Q: The target is MazF, a toxin from Cyanophyceae: MQNYQPGSVILLKLPFSDAVTFKLRPVLLLLDTGDNDVIVARITSQITQTAFDVEIIEWQQAGLMRPSVVRLHKLNTVEKRLLERQLGTLQSNDWEKVRQHINQIWSSI

The starting binder is a nanobody: QLQLVESGGGLVQAGGSMRLSCAASRNVELPNAGWHRQAPGKQRELVAKIMVKITAYADSVKGRFTISRDNTKNTVYLQMNSLKVEDTAVYYCAALTGEDGQVYWGQGTQVTVSS

Where do they meet?

A: All structures and binding effects described here are predictions, not measurements. The site centres on the target's hydrophobic Ile105, Trp106 and Ile109, with Phe52, His73 and Leu75 nearby. At an acidic edge, target Asp35 and Asp37 form salt bridges with binder Lys53. Numbering runs sequentially along each chain, without an antibody scheme. Each mutant is compared with the template, the best design so far.

Q: What about swapping binder Lys49 to Tyr and Thr97 to Ile?

A: Lys49, in CDR2, hydrogen-bonds to the backbone of target Trp106 and lies against that residue and Ile109. Thr97, in CDR3, grazes target Phe52. The mutant ranks far lower, with no reliable binding pose. Losing the lysine's bond is a plausible cause, though either swap could contribute.

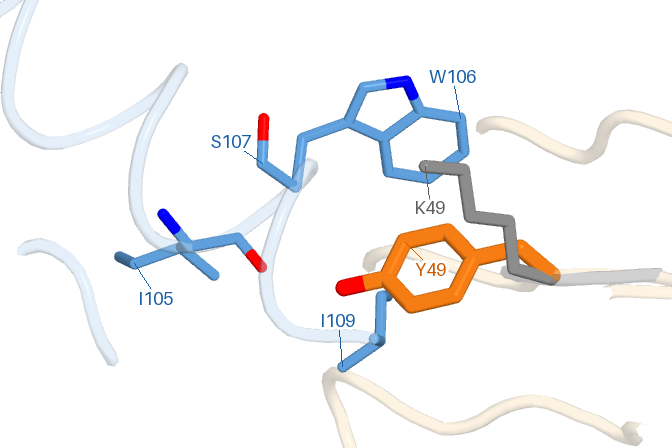
Lys49 to Tyr near target Trp106 and Ile109, with the old side chain gray, the new one orange and target residues blue. These views use one predicted model apiece and draw its polar contacts as dashes; the description keeps to bonds found in a majority of the models.

Q: And Thr97 to Met with Gly98 to Glu?

A: Both original residues skim target Phe52, and Gly98 also brushes target His73. Predicted affinity is about the same, so the template stays. Met97 finds no lasting contact, while Glu98 meets target His73 and Lys74 and makes a backbone hydrogen bond to the histidine. These additions bring no evident benefit.

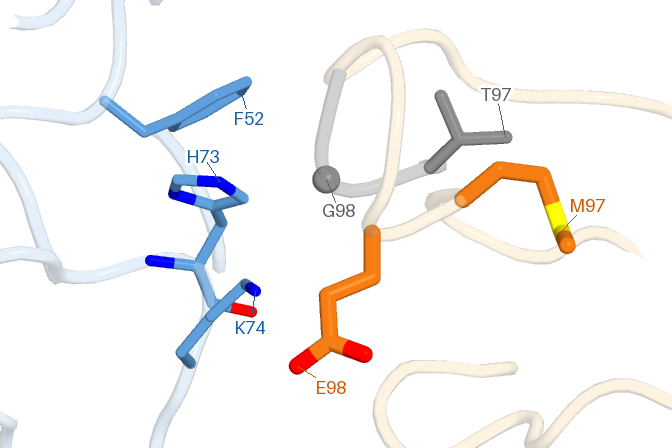
Thr97 to Met and Gly98 to Glu, with target Phe52, His73 and Lys74.

Q: What does Met51 to Leu do?

A: Met51, in CDR2, rests against target Leu75, Ile105 and Trp106. The mutant ranks higher and becomes the template. Leu51 keeps only the Trp106 contact, but elsewhere binder Glu29 gains a salt bridge to target Lys74, Pro31 meets target His73, and Asn32 bonds to the backbone of target Ile105. Binder His36 loses its bond to target Ile109. The shorter, less flexible leucine may let CDR1 settle closer.

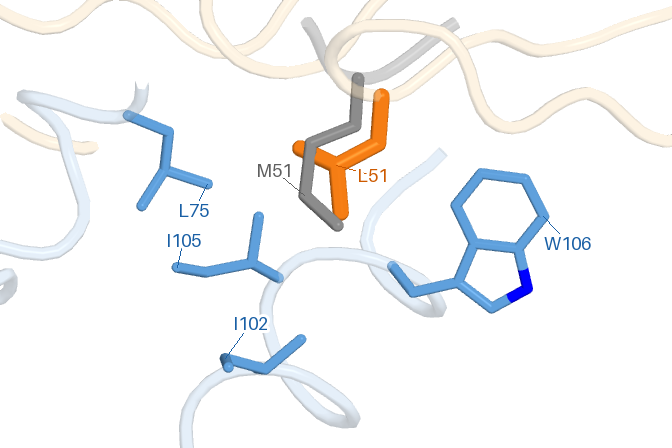
Met51 to Leu, with target Leu75, Ile105 and Trp106.

Q: How about Leu51 to Ile and Leu96 to Val?

A: Leu51 touches target Trp106, and Leu96, in CDR3, sits against target Phe52 and Ile105. Predicted affinity is much lower, and no dependable pose emerges. Both replacements branch next to the backbone, and valine is shorter, so shape probably matters here beyond hydrophobicity.

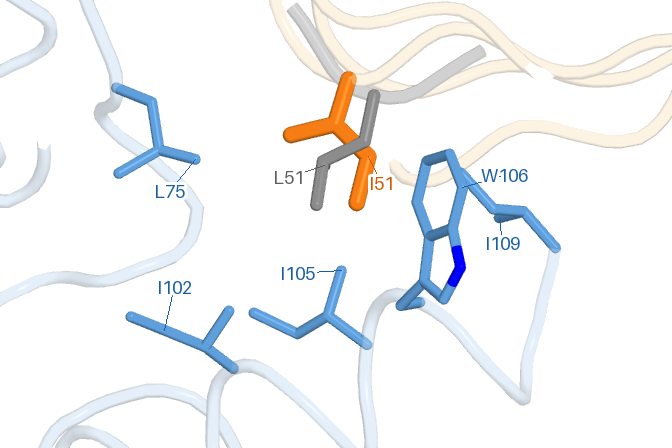
Leu51 to Ile, with target Leu75, Ile105 and Trp106.

Q: What happens with Ala33 to Asn and Val52 to Tyr?

A: Ala33, in CDR1, just reaches target Ile109, while Val52, in CDR2, contacts target Ile39 and Leu75. The pair is expected to hurt badly. Tyr52 stays on Leu75 and bonds to its backbone but leaves Ile39, and binder Asn32 no longer packs against target Ile105. The large ring may disturb the fit, although Asn33 could share the blame.

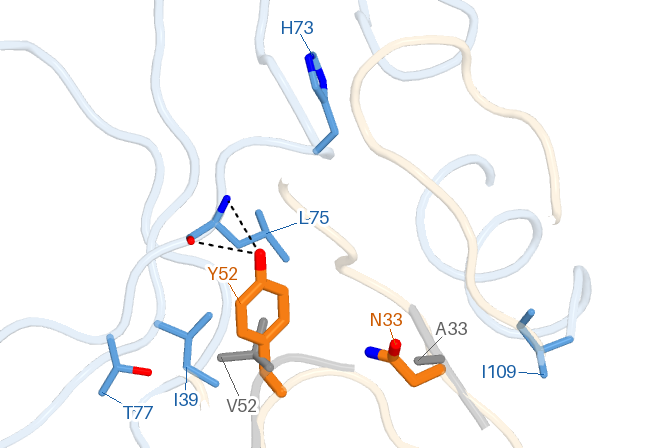
Ala33 to Asn and Val52 to Tyr, with target Ile39, Leu75 and Ile109.

Q: And Asn32 to Leu with Gly98 to Ile?

A: Asn32, in CDR1, hydrogen-bonds to target Ser108 and the backbone of Ile105 and Trp106, and touches Ile105 and Ile109. Gly98 only brushes target Phe52 and His73. Predicted affinity is higher, and both swaps enter the template.

Leu32 lies against target Ile105, Trp106 and Ile109. Ile98 meets target Thr50 and His73, and its backbone bonds to that of target Ala51. Binder Val52 also reaches His73. Added nonpolar contact seems to outweigh the losses, which include the asparagine's bonds, the salt bridges to target Lys74 and Asp35, and Leu96's contact with target Ile105.

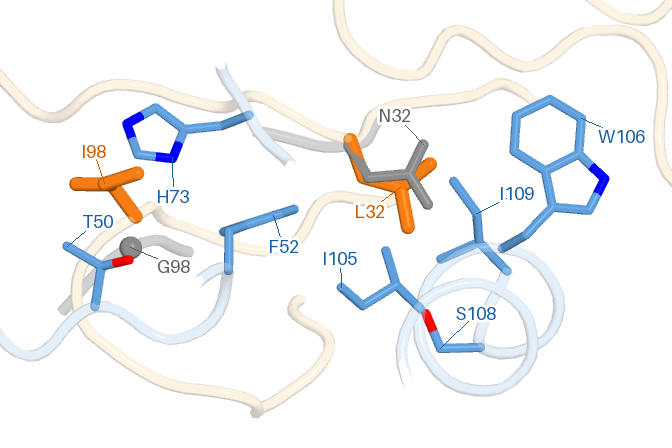
Asn32 to Leu and Gly98 to Ile, with target Thr50, His73, Ile105, Trp106 and Ile109.

Q: What about Ala33 to Gln and Val52 to Gln?

A: Ala33 grazes target Ile109, and Val52 now touches target His73 and Leu75. The mutant ranks about level and is set aside. Gln33 remains marginal, and Gln52 keeps the Leu75 contact, suggesting that a flexible polar chain can fit at both positions.

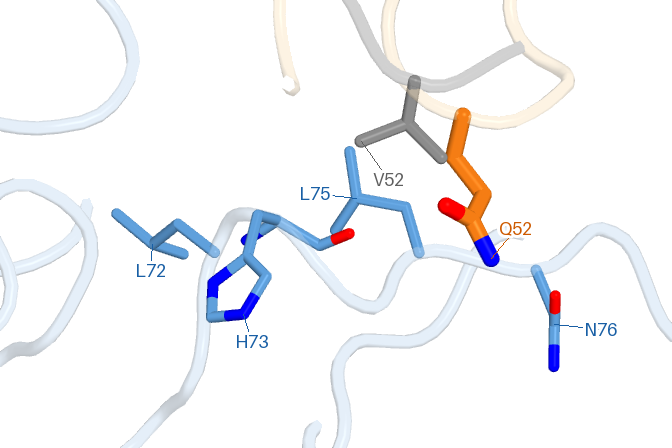
Val52 to Gln, with target His73 and Leu75.

Q: And Thr55 to Ile?

A: Thr55, in CDR2, has only a glancing contact with target Trp106. Predicted affinity is essentially unchanged, so threonine stays. Binder Leu96 regains target Ile105, but Ile55 is just as peripheral as before, probably leaving it little surface to bury.

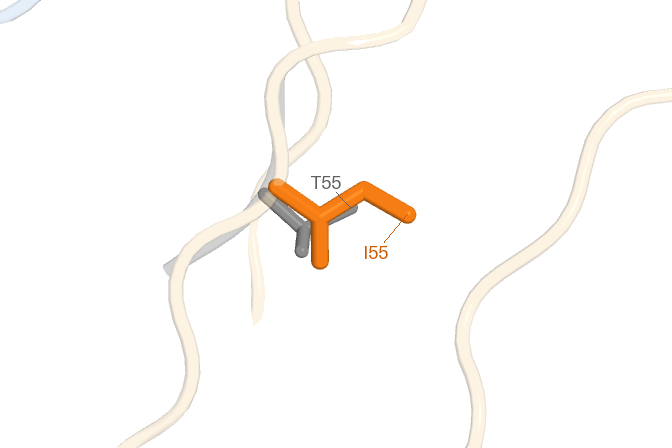
Thr55 to Ile, with no target residue close enough to draw.

Q: How does Ala56 to Trp fare?

A: Ala56, also in CDR2, rests on target Trp106. The swap is expected to make little difference and is not kept. Trp56 touches that same residue, so its extra bulk apparently finds nothing more to cover.

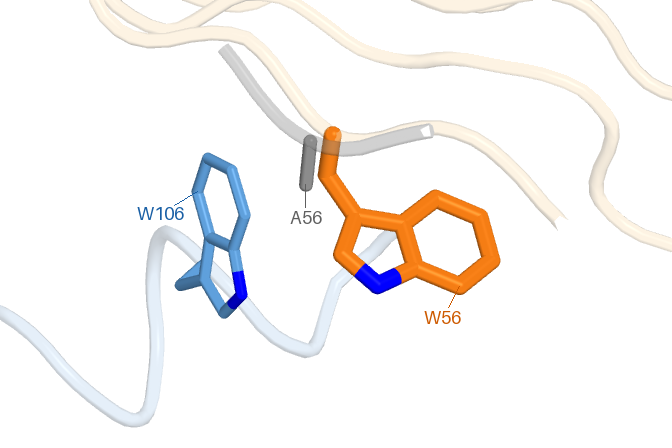
Ala56 to Trp, with target Trp106.

Q: What of Val52 to Ile and Ala94 to Lys?

A: Val52 contacts target His73 and Leu75, and Ala94, in CDR3, contacts target Ile109. This mutant ranks lower. Both positions keep their partners, Lys94 adds a bond to the backbone of target Ser108, and Leu96 regains target Ile105. However, binder Val103 leaves target Ser108 and Ile109, and Ile98 loses its backbone bond. The long lysine may displace CDR3, though its effect is not isolated.

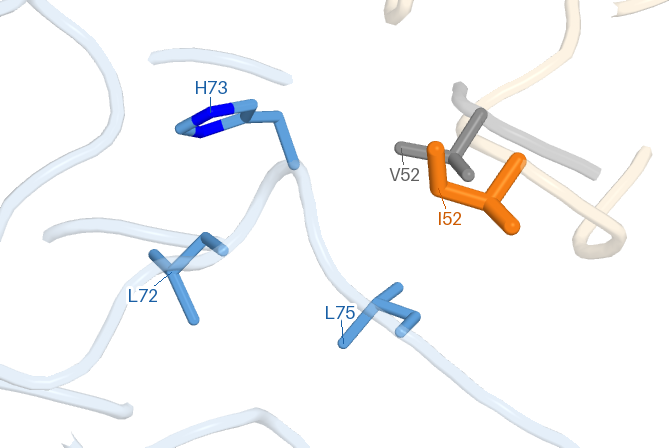
Val52 to Ile, with target Leu72, His73 and Leu75.

Q: And Lys49 to Leu?

A: Lys49 still bonds to the backbone of target Trp106 and lies along Trp106 and Ile109. Predicted affinity is far lower, with no convincing pose. This single swap points directly to the lysine. Leucine and tyrosine can both offer nonpolar surface, so the missing feature is probably the charged amine at the end of a long chain.

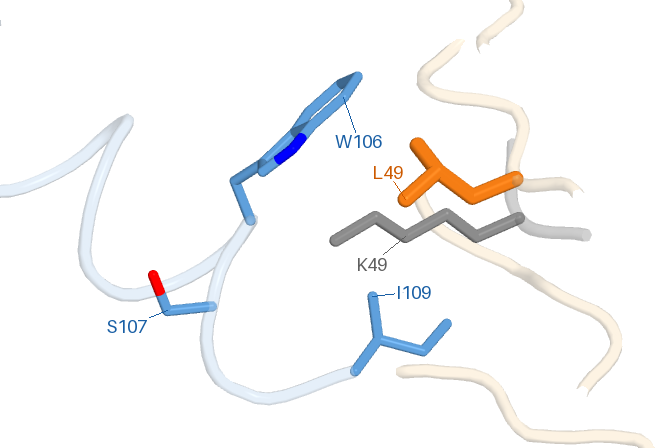
Lys49 to Leu, with target Trp106, Ser107 and Ile109.

Q: What about Gly34 to Leu with Ile54 to Trp?

A: Gly34, in CDR1, skims target Ile109, and Ile54, in CDR2, lightly touches target Ile39, Leu75 and Trp106. The mutant ranks much lower and cannot be placed reliably. Both swaps add considerable bulk, and at least one position may lack room for it.

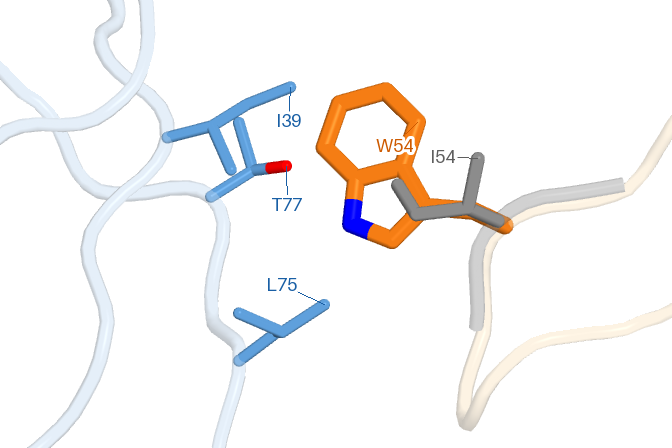
Ile54 to Trp, with target Ile39, Leu75 and Thr77.

Q: How about Pro31 to Leu and Leu32 to Ile?

A: Pro31, in CDR1, touches target Phe52 and His73, while Leu32 covers target Ile105, Trp106 and Ile109. The pair is expected to help, and joins the template. Both positions keep their partners, and binder Leu31 adds target Ile105. Binder Ile54 now settles against the target's Leu31, Ile39 and Trp106, although Val52 loses target His73 and Ile98 loses target Thr50 and Ala51. Fuller coverage of the hydrophobic centre may explain the gain.

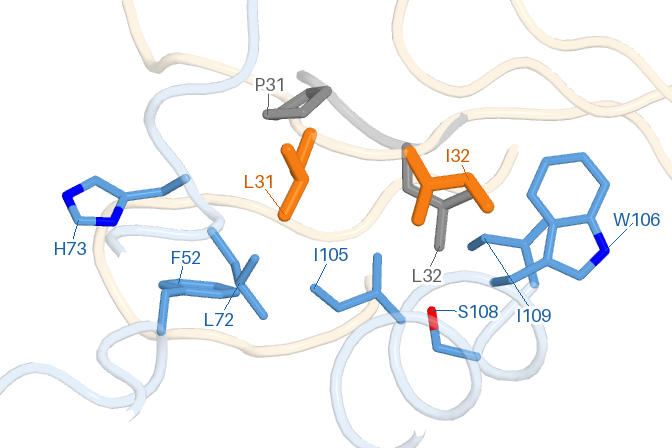
Pro31 to Leu and Leu32 to Ile, with target Phe52, His73, Ile105, Trp106 and Ile109.

Q: And binder Leu31 to Ile with Ala95 to Ser?

A: Leu31 spans target Phe52, His73 and Ile105, and Ala95, in CDR3, grazes target Ile109. The ranking hardly moves, so the template stands. Ile31 keeps the same partners, Ser95 stays peripheral, and Ile98 picks up target Phe52. Isoleucine seems an adequate substitute here.

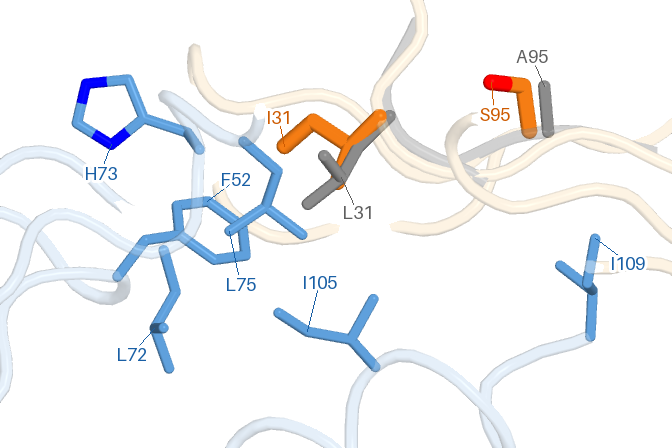
Leu31 to Ile and Ala95 to Ser, with target Phe52, His73, Ile105 and Ile109.

Q: What happens with binder Leu31 to Val and Ile54 to Leu?

A: Leu31 spans the same patch, and Ile54 contacts the target's Leu31, Ile39 and Trp106. Predicted affinity is lower. Leu54 preserves those contacts, but Val31 holds only target Phe52, suggesting that valine is too short to reach across.

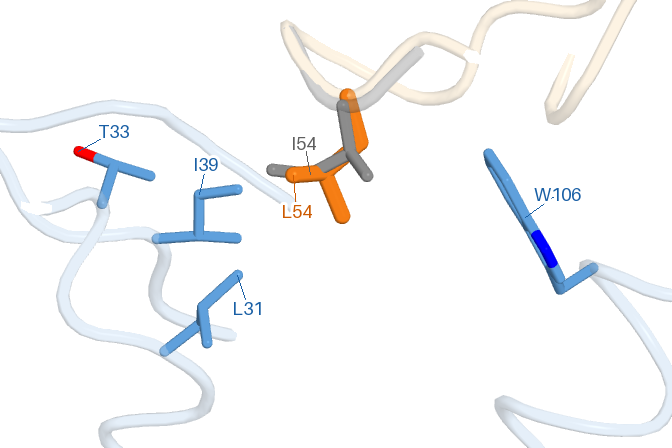
Ile54 to Leu, with target Leu31, Ile39 and Trp106.

Q: And binder Leu31 to Val with Ile32 to Tyr?

A: Leu31 touches target Phe52, His73 and Ile105, and Ile32 touches target Ile105, Trp106 and Ile109. These swaps are expected to hurt greatly. Val31 shifts to target Leu75. Tyr32 keeps the isoleucine's partners, adds target Leu75 and bonds to the backbone of target Leu72. Other contacts form too, but binder His36, Leu51 and Ile54 lose packing against target Ile109, Ile105 and Ile39, respectively. The ring may force a rearrangement that new hydrogen bonds cannot repay.

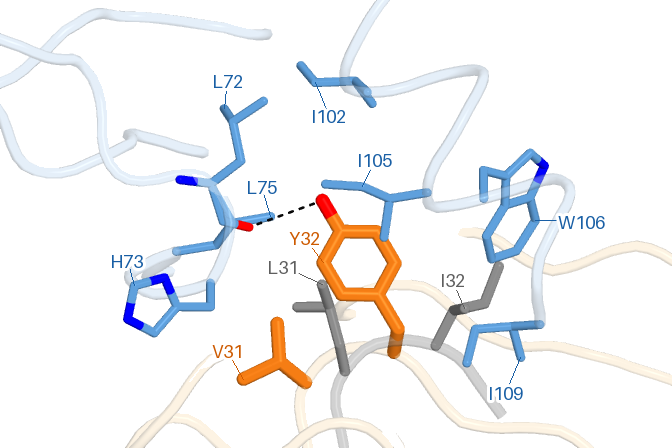
Leu31 to Val and Ile32 to Tyr, with target Leu72, Leu75, Ile105 and Trp106.

Q: Which design ranks highest overall?

A: The template carrying Pro31 to Leu, Asn32 to Ile, Met51 to Leu and Gly98 to Ile ranks far above the start, with a confidently predicted interface: QLQLVESGGGLVQAGGSMRLSCAASRNVELLIAGWHRQAPGKQRELVAKILVKITAYADSVKGRFTISRDNTKNTVYLQMNSLKVEDTAVYYCAALTIEDGQVYWGQGTQVTVSS

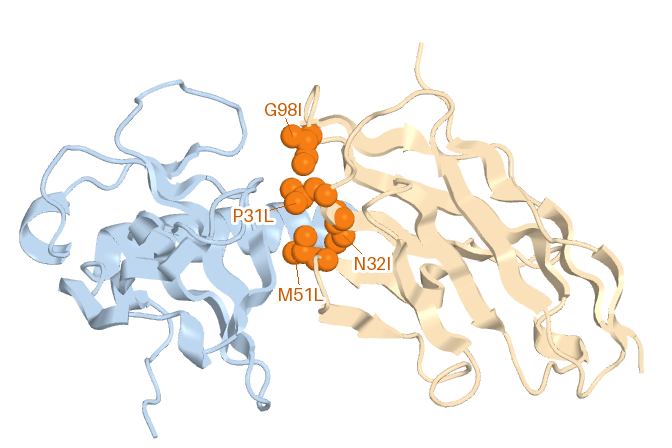
The final complex, with the target pale blue, the binder pale orange and side chains that differ from the start as orange spheres.

Q: What does this target want from a binder?

A: The predictions favor medium-sized aliphatic side chains around target Ile105, Trp106 and Ile109: leucine or isoleucine at binder positions 31 and 32, and leucine at 51 and 96. Binder Val52, Ile54 and Ile98 extend that surface toward target Ile39, Leu75 and His73. They also favor keeping binder Lys49 at the backbone of target Trp106, while Lys53 pairs with the acidic edge.

They disfavor replacing Lys49. With less certainty, because the swaps come in pairs, they also argue against valine at binder position 31, tyrosine at 32 or 52, lysine at 94, added bulk at 34 and 54, and branching next to the backbone at 51 and 96. Extra hydrophobic bulk at 55 or 56 brings no predicted gain.